The target is a type II toxin-antitoxin system RelE/ParE family toxin from Corynebacterium.

Target sequence: MAWEISFSPRAVKSFKKLDTGEQRRVSKFLREVGALEDPRLRGKALTANKSGLWRWRVGDYRIIADIVDARVVVVVVDVGHRSKVYD

Starting design, an 85-residue minibinder: MSLFIIKEKFNDGELMLAIAREGNDAYVAIFNDEEVSKEIEEMPKTFENELKEYLKNGGSEEGIIKLGKEFLEKYKKALEEEKSQ

In silico complex, binder last:
């Protein structure tokens, strides 16, 4: 089973601020996450703010997403450096 | 802010173009995990600037999608040409 990867408009804005090498690494990581039966396997839940969001690590960068089981989609809501995103 | 997602089949997978619109501003990202030449790397930035001009001159959402599809076709052809060498 493959998960669809989608983005919020703010996540697109954040993604484009990454340099091209990091964009490629994030893109590769998201493709790998979408191929998992359970995208949570490589991530951690963000329980502190009761958001229901999940976080993954790619080098010094963090990917924040909402996992929508009913639609089998991972909606990326933010991407950024760990010092600026949930450090 | 508005979001437009355009996907194009390429080899055994797909290329995805995301366009986020904020008024007359636009943010363009292409999701490709392959290393590309510097010339191809610059194509989304050039397109982003063209799209911003389009929006300033009274652009439409239908026009955004059309321009995005045209761009993605050019991007795909550039990738194919580079691989054939």
């Amino acid at each position: 089973m493959a998960w669809e990867i989608s983005f919020s408009p703010r996540a697109v804005k954040s993604f484009k601020k990454l340099d091209t090498g990091e964009q490629r690494r994030v893109s590769k990581f998201l493709r790998e996450v979408g191929a998992l039966e359970d995208p949570r396997l490589r991530g951690k839940a963000l329980t502190a703010n009761k958001s229901g969001l999940w976080r993954w690590r790619v080098g010094d960068y963090r990917i924040i997403a909402d996992i929508v089981d009913a639609r089998v989609v991972v909606v990326v809501v933010d991407v950024g450096h760990r010092s600026k995103v949930y450090d | 802010m508005s979001l437009f997602i355009i996907k194009e089949k390429f080899n055994d997978g797909e290329l995805m173009l995301a366009i986020a619109r904020e008024g007359n501003d636009a943010y363009v990202a292409i999701f490709n995990d392959e290393e590309v030449s510097k010339e191809i790397e610059e194509m989304p930035k050039t397109f982003e600037n063209e799209l911003k001009e389009y929006l300033k001159n009274g652009g439409s959402e239908e026009g955004i999608i059309k321009l995005g599809k045209e761009f993605l076709e050019k991007y795909k052809k550039a990738l194919e040409e580079e691989k054939s060498q």

Every structure and every effect on binding described here comes from computational prediction, not from laboratory measurement.

The first candidate carries N32F in a binder loop, and its predicted binding is weaker than that of the starting design. A small polar amide becomes a large aromatic ring, but neither version can be placed reliably on the target, so contacts cannot explain the decline. The starting sequence remains the working design, the best so far and the basis for the next replacement.

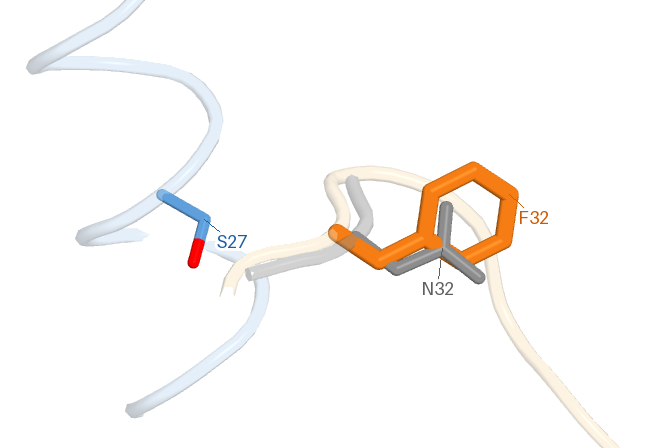
Binder replacement N32F near target S27, with the old side chain in gray, the new one in orange and the target in blue. Each close-up shows one of several predicted models, with close polar atoms joined by dashes; a bond that most other predictions lack is treated as absent in the text.

With M16F and A29L together, the predicted advantage goes to the working design. Both add hydrophobic bulk, to the binder's second and third strands respectively. The binding mode is still uncertain and the two effects cannot be separated. Neither replacement is kept.

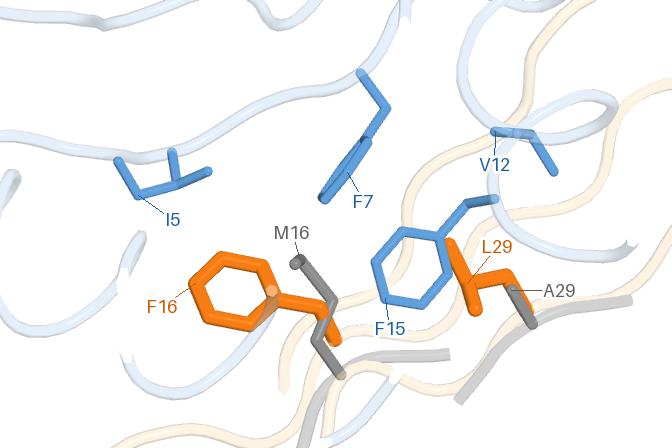
Binder replacements M16F and A29L, with target I5, F7, V12 and F15.

Given V28I, the binder is expected to bind about as before. Isoleucine lengthens a branched side chain on the third strand by one carbon, a conservative change that leaves the placement on the target unresolved. Valine stays.

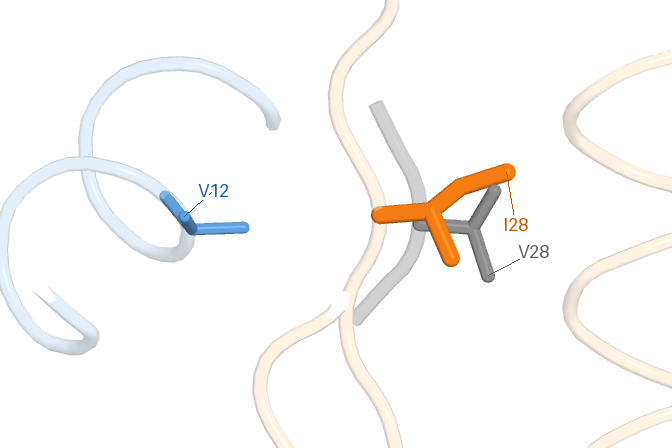
Binder replacement V28I, with target V12.

Predicted binding after F31A is weaker. Cutting this third-strand phenylalanine back to a methyl group may remove useful hydrophobic surface, although there is no dependable complex in which to check that idea. The binder keeps F31.

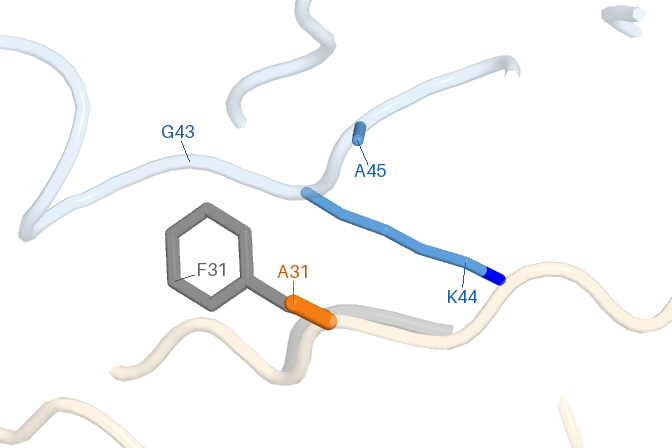
Binder replacement F31A, with the old binder laid onto the new pose and target G43, K44 and A45 drawn.

Applied to the binder's first helix, E41T is predicted to be neutral for binding. Trading a negative charge for a short, uncharged polar group does not settle where the binder sits, and the replacement is not carried forward.

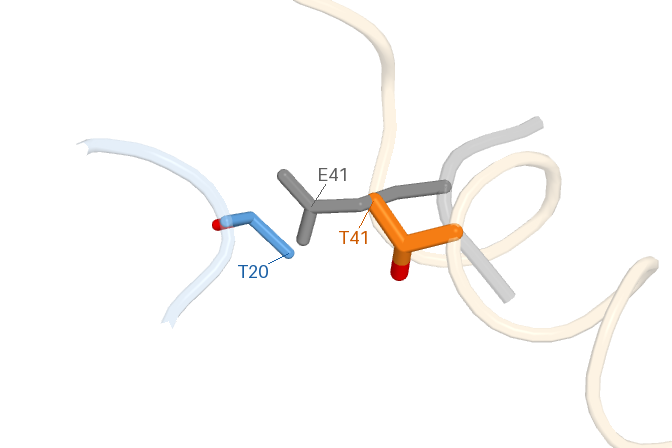
Binder replacement E41T, with target T20.

The candidate combining E14G and E41K is predicted to bind far more tightly than the working design. For the first time, the complex is defined well enough to read. In a binder loop, G14 makes a backbone hydrogen bond to target R31, while K41 on the first helix rests against target T20.

Glycine permits backbone angles that other residues resist, which may help the loop meet the arginine, and lysine offers a long aliphatic stem for packing. The pair also makes the binder less negative. The earlier threonine suggests that removing the charge at position 41 is not enough alone, but neither replacement can be given the credit separately. Both enter the working design.

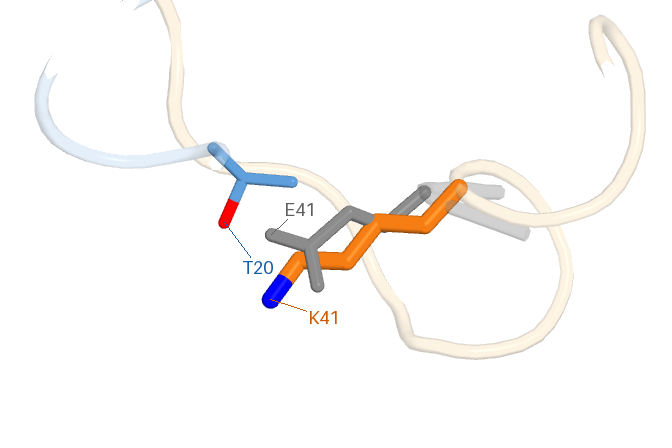
Binder replacement E41K, with target T20.

F10W, set against this new working design, gives stronger predicted binding. Before and after, this binder loop residue lies against target R31 and makes a backbone hydrogen bond to it, so no new contact accounts for the gain. One plausible reading is that the broader, electron-rich indole is a better partner for arginine than a phenyl ring is. W10 is adopted.

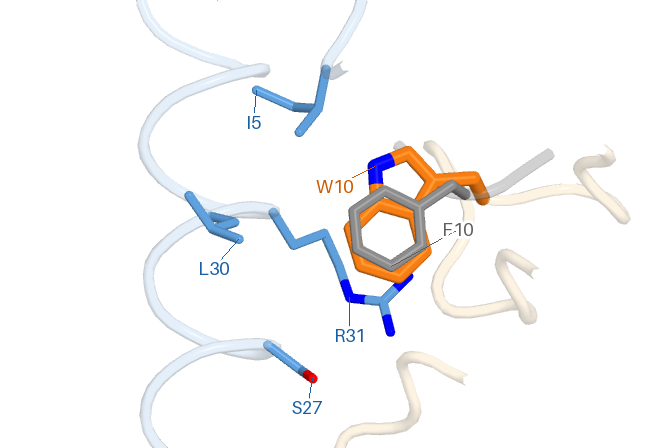
Binder replacement F10W, with target I5, S27, L30 and R31.

N32F is tried again in the present background, and the computed advantage lies with the working design by a wide margin. Binder N32 only grazes target R24 and S27, yet with phenylalanine there the binder no longer has a reliable placement. The loop may need a small polar residue or a conformation that asparagine adopts easily. Light contact does not mean that a position is free to change, and N32 stays.

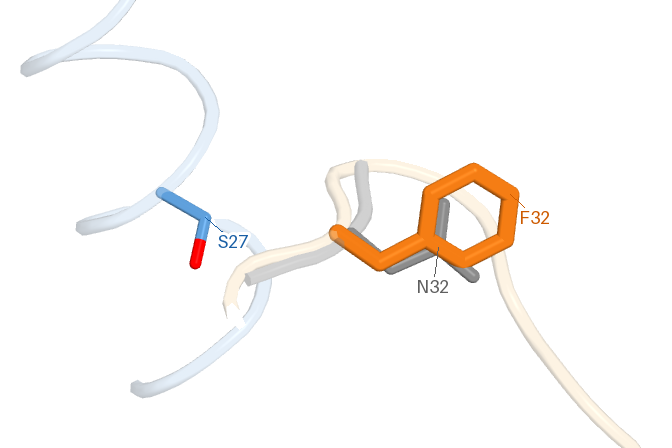
Binder replacement N32F, with target S27.

Carrying K7I, the binder is expected to bind much less readily. K7, on its first strand, forms a salt bridge with target E4, whereas the isoleucine version yields no trustworthy complex. Isoleucine generally suits strands but cannot pair with a carboxylate, which suggests that the charge pair helps locate this strand on the target. K7 is retained.

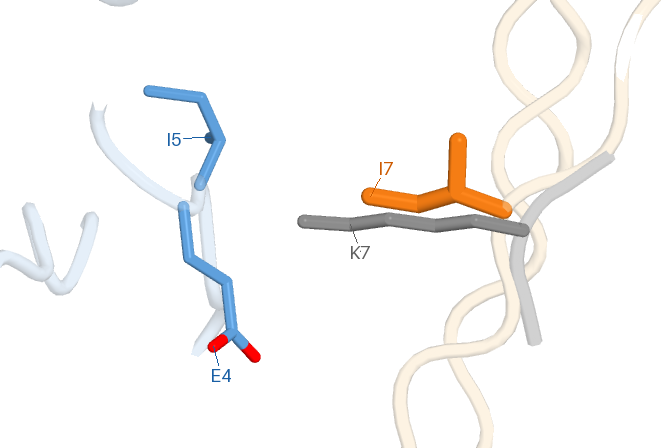
Binder replacement K7I, with target E4 and I5.

Modelled binding after M16Q is far weaker. From the binder's second strand, M16 nestles against target I5 and F7, and with glutamine the binding mode becomes uncertain. The two side chains are similar in size, so polarity is the likely problem: an amide gives up favorable contact with water and gets little back from a hydrophobic patch. Methionine stays.

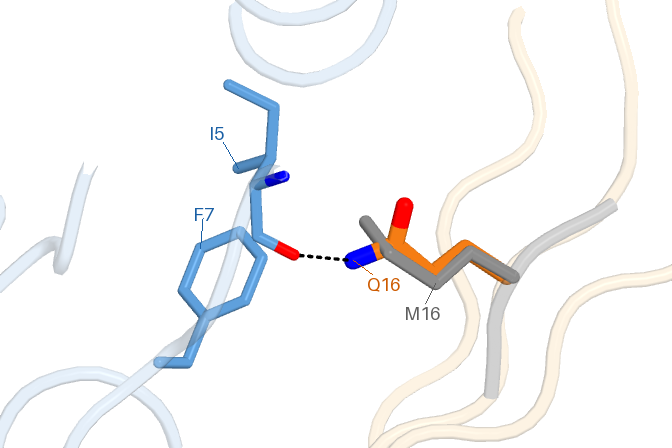
Binder replacement M16Q, with target I5 and F7.

On the binder's first strand, L3T is predicted to benefit binding. Leucine makes only a packing contact with target F7. Threonine preserves that contact and adds a hydrogen bond to the backbone of the same residue, which probably explains the gain. Even a hydrophobic target residue has polar main-chain atoms that a short hydroxyl side chain can reach. T3 joins the working design.

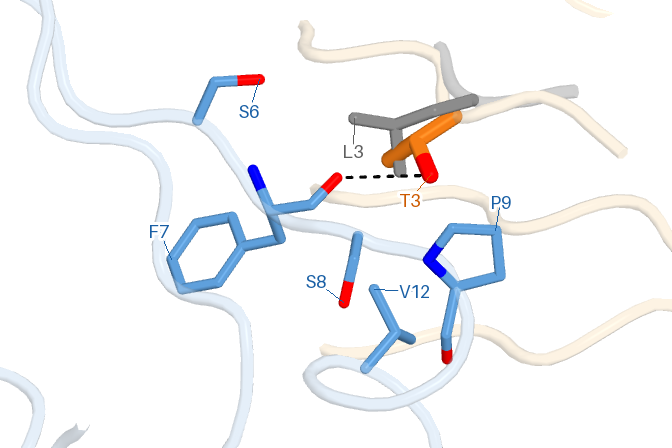
Binder replacement L3T, with target S6, F7, S8, P9 and V12.

The candidate with A29L alone is predicted to bind far less tightly than the working design. Alanine on the binder's third strand touches target F15, and leucine reaches both F15 and K16. Nearby, binder D33 gains a hydrogen bond to target S27, but binder F31 loses its packing against target L30, and binder N32 loses the backbone hydrogen bond that it makes to S27 in the current working design.

The larger side chain seems to act as a wedge, gaining contact locally while shifting its neighbors. A replacement has to be judged across the whole interface, and here A29 is kept.

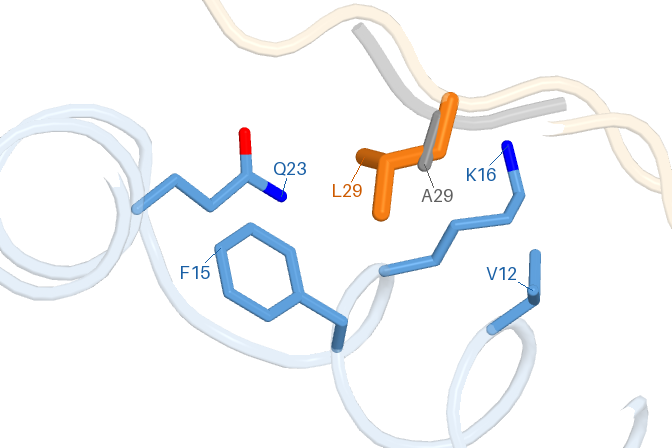
Binder replacement A29L, with target V12, F15, K16 and Q23.

K69E, compared with the working design, gives weaker predicted binding. This position lies on the binder's second helix, and neither residue makes a consistent contact with the target. Reversing the charge could affect the helix or longer-range electrostatics, but the contacts offer no explanation. The replacement is dropped.

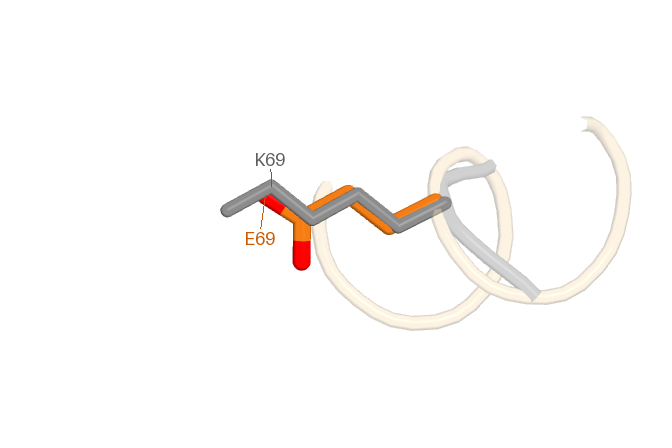
Binder replacement K69E, with no target residue close enough to be drawn.

For E22V with D33P, the prediction strongly favors the working design. On the binder's second strand, E22 forms a salt bridge with target K13, while valine only brushes target P9. Binder loop residue D33 lies against target K28 and forms a salt bridge with R31. Proline instead makes a backbone hydrogen bond to target R24 and sits against S27, K28 and R31.

Elsewhere, binder W10 loses both its hydrogen bond and its packing with target R31, and binder N32 loses its backbone bond to target S27. The new contacts apparently cannot make up for the missing charge pairs and disturbed loops, though the blame cannot be divided between the replacements. Both are discarded.

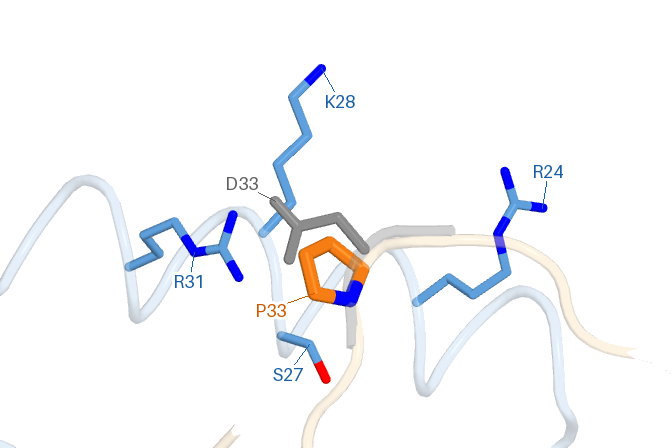
Binder replacement D33P, with target R24, S27, K28 and R31.

With E34L in place, the binder is expected to bind less readily. Glutamate and leucine alike make only glancing contact with target R24 from this loop position, but binder G14 loses its backbone hydrogen bond to target R31. The cost may therefore be indirect, perhaps a small shift in how the binder sits. An acidic group may also suit the nearby arginine better. E34 remains.

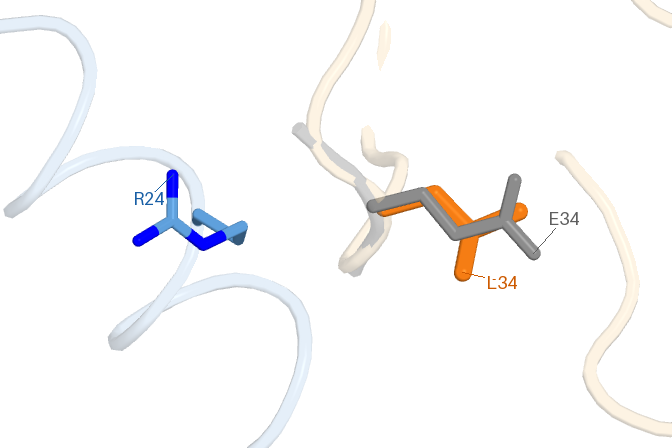
Binder replacement E34L, with target R24.

Computed binding after T3V is far weaker. Valine has nearly the shape of threonine, with a methyl group in place of the hydroxyl. It touches target F7, S8 and P9, but the hydrogen bond to the F7 backbone is gone, and binder I5 loses contact with target S6. Since threonine outperforms both leucine and valine, its hydroxyl is the likeliest source of its advantage. T3 is kept.

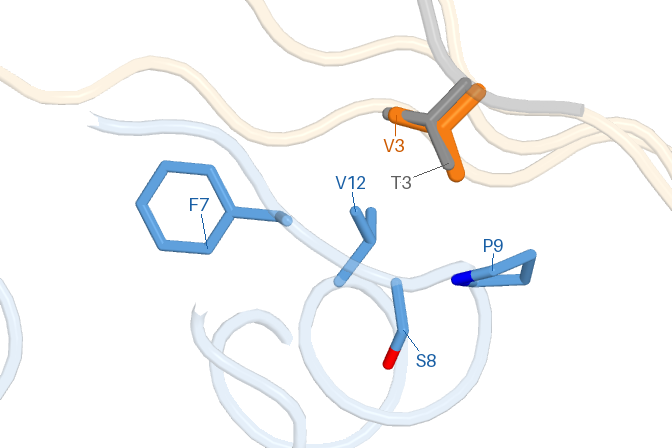
Binder replacement T3V, with target F7, S8, P9 and V12.

Applied to the binder's second strand, R21I is predicted to be highly detrimental to binding. Neither side chain holds a lasting contact with the target. Even so, binder E22 gains contact with target P9, while target R31 loses its backbone hydrogen bonds from binder W10 and G14 and its packing with W10. R21 may support the binder's shape or orientation in a way that keeps this loop in position. The replacement is rejected.

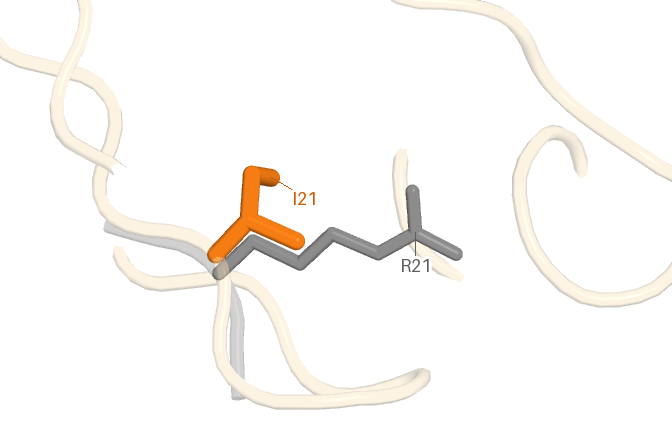
Binder replacement R21I, with no target residue near enough to be shown.

The best design overall carries L3T, F10W, E14G and E41K. It is predicted to bind far better than the starting design, and its interface is modelled with confidence.

Final sequence: MSTFIIKEKWNDGGLMLAIAREGNDAYVAIFNDEEVSKEIKEMPKTFENELKEYLKNGGSEEGIIKLGKEFLEKYKKALEEEKSQ

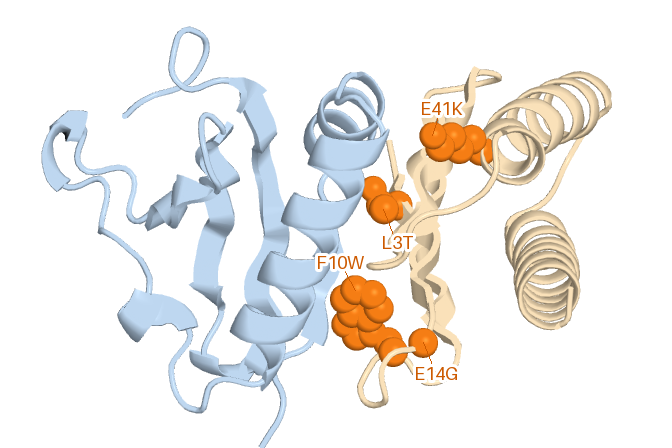
The whole final complex, with the target in pale blue, the binder in pale orange and the side chains that differ from the start (L3T, F10W, E14G and E41K) as orange spheres.

Along the target strand that runs from E4 to F7, the predictions favor a small hydroxyl side chain at binder position 3 to reach the backbone, a positive charge at 7 to pair with target E4, and a nonpolar residue such as methionine at 16 to cover target I5 and F7. Against the target's helices, they favor a small residue at binder position 29 facing F15, and a large hydrophobic ring at 31, which in the final model touches target F7, F15, S27 and L30.

Around target R31, the favored arrangement is binder W10, G14 and an acidic D33, with asparagine at 32 bonding through the backbone to target S27. Binder E22 pairs with target K13, and binder K41 both touches and hydrogen-bonds to target T20. The support for G14, E22, D33 and K41 comes from paired replacements, so their individual weights are unknown. Binder I5, A20 and Y27 add packing, and binder E48 forms a salt bridge with target K16, though none of these is varied.

The predictions argue against added bulk at binder positions 29 and 32, a polar amide at 16, and hydrophobic substitutes for side chains that form salt bridges or hydrogen bonds. They also favor leaving binder R21, E34 and K69 in place, even though these residues have little or no direct contact with the target.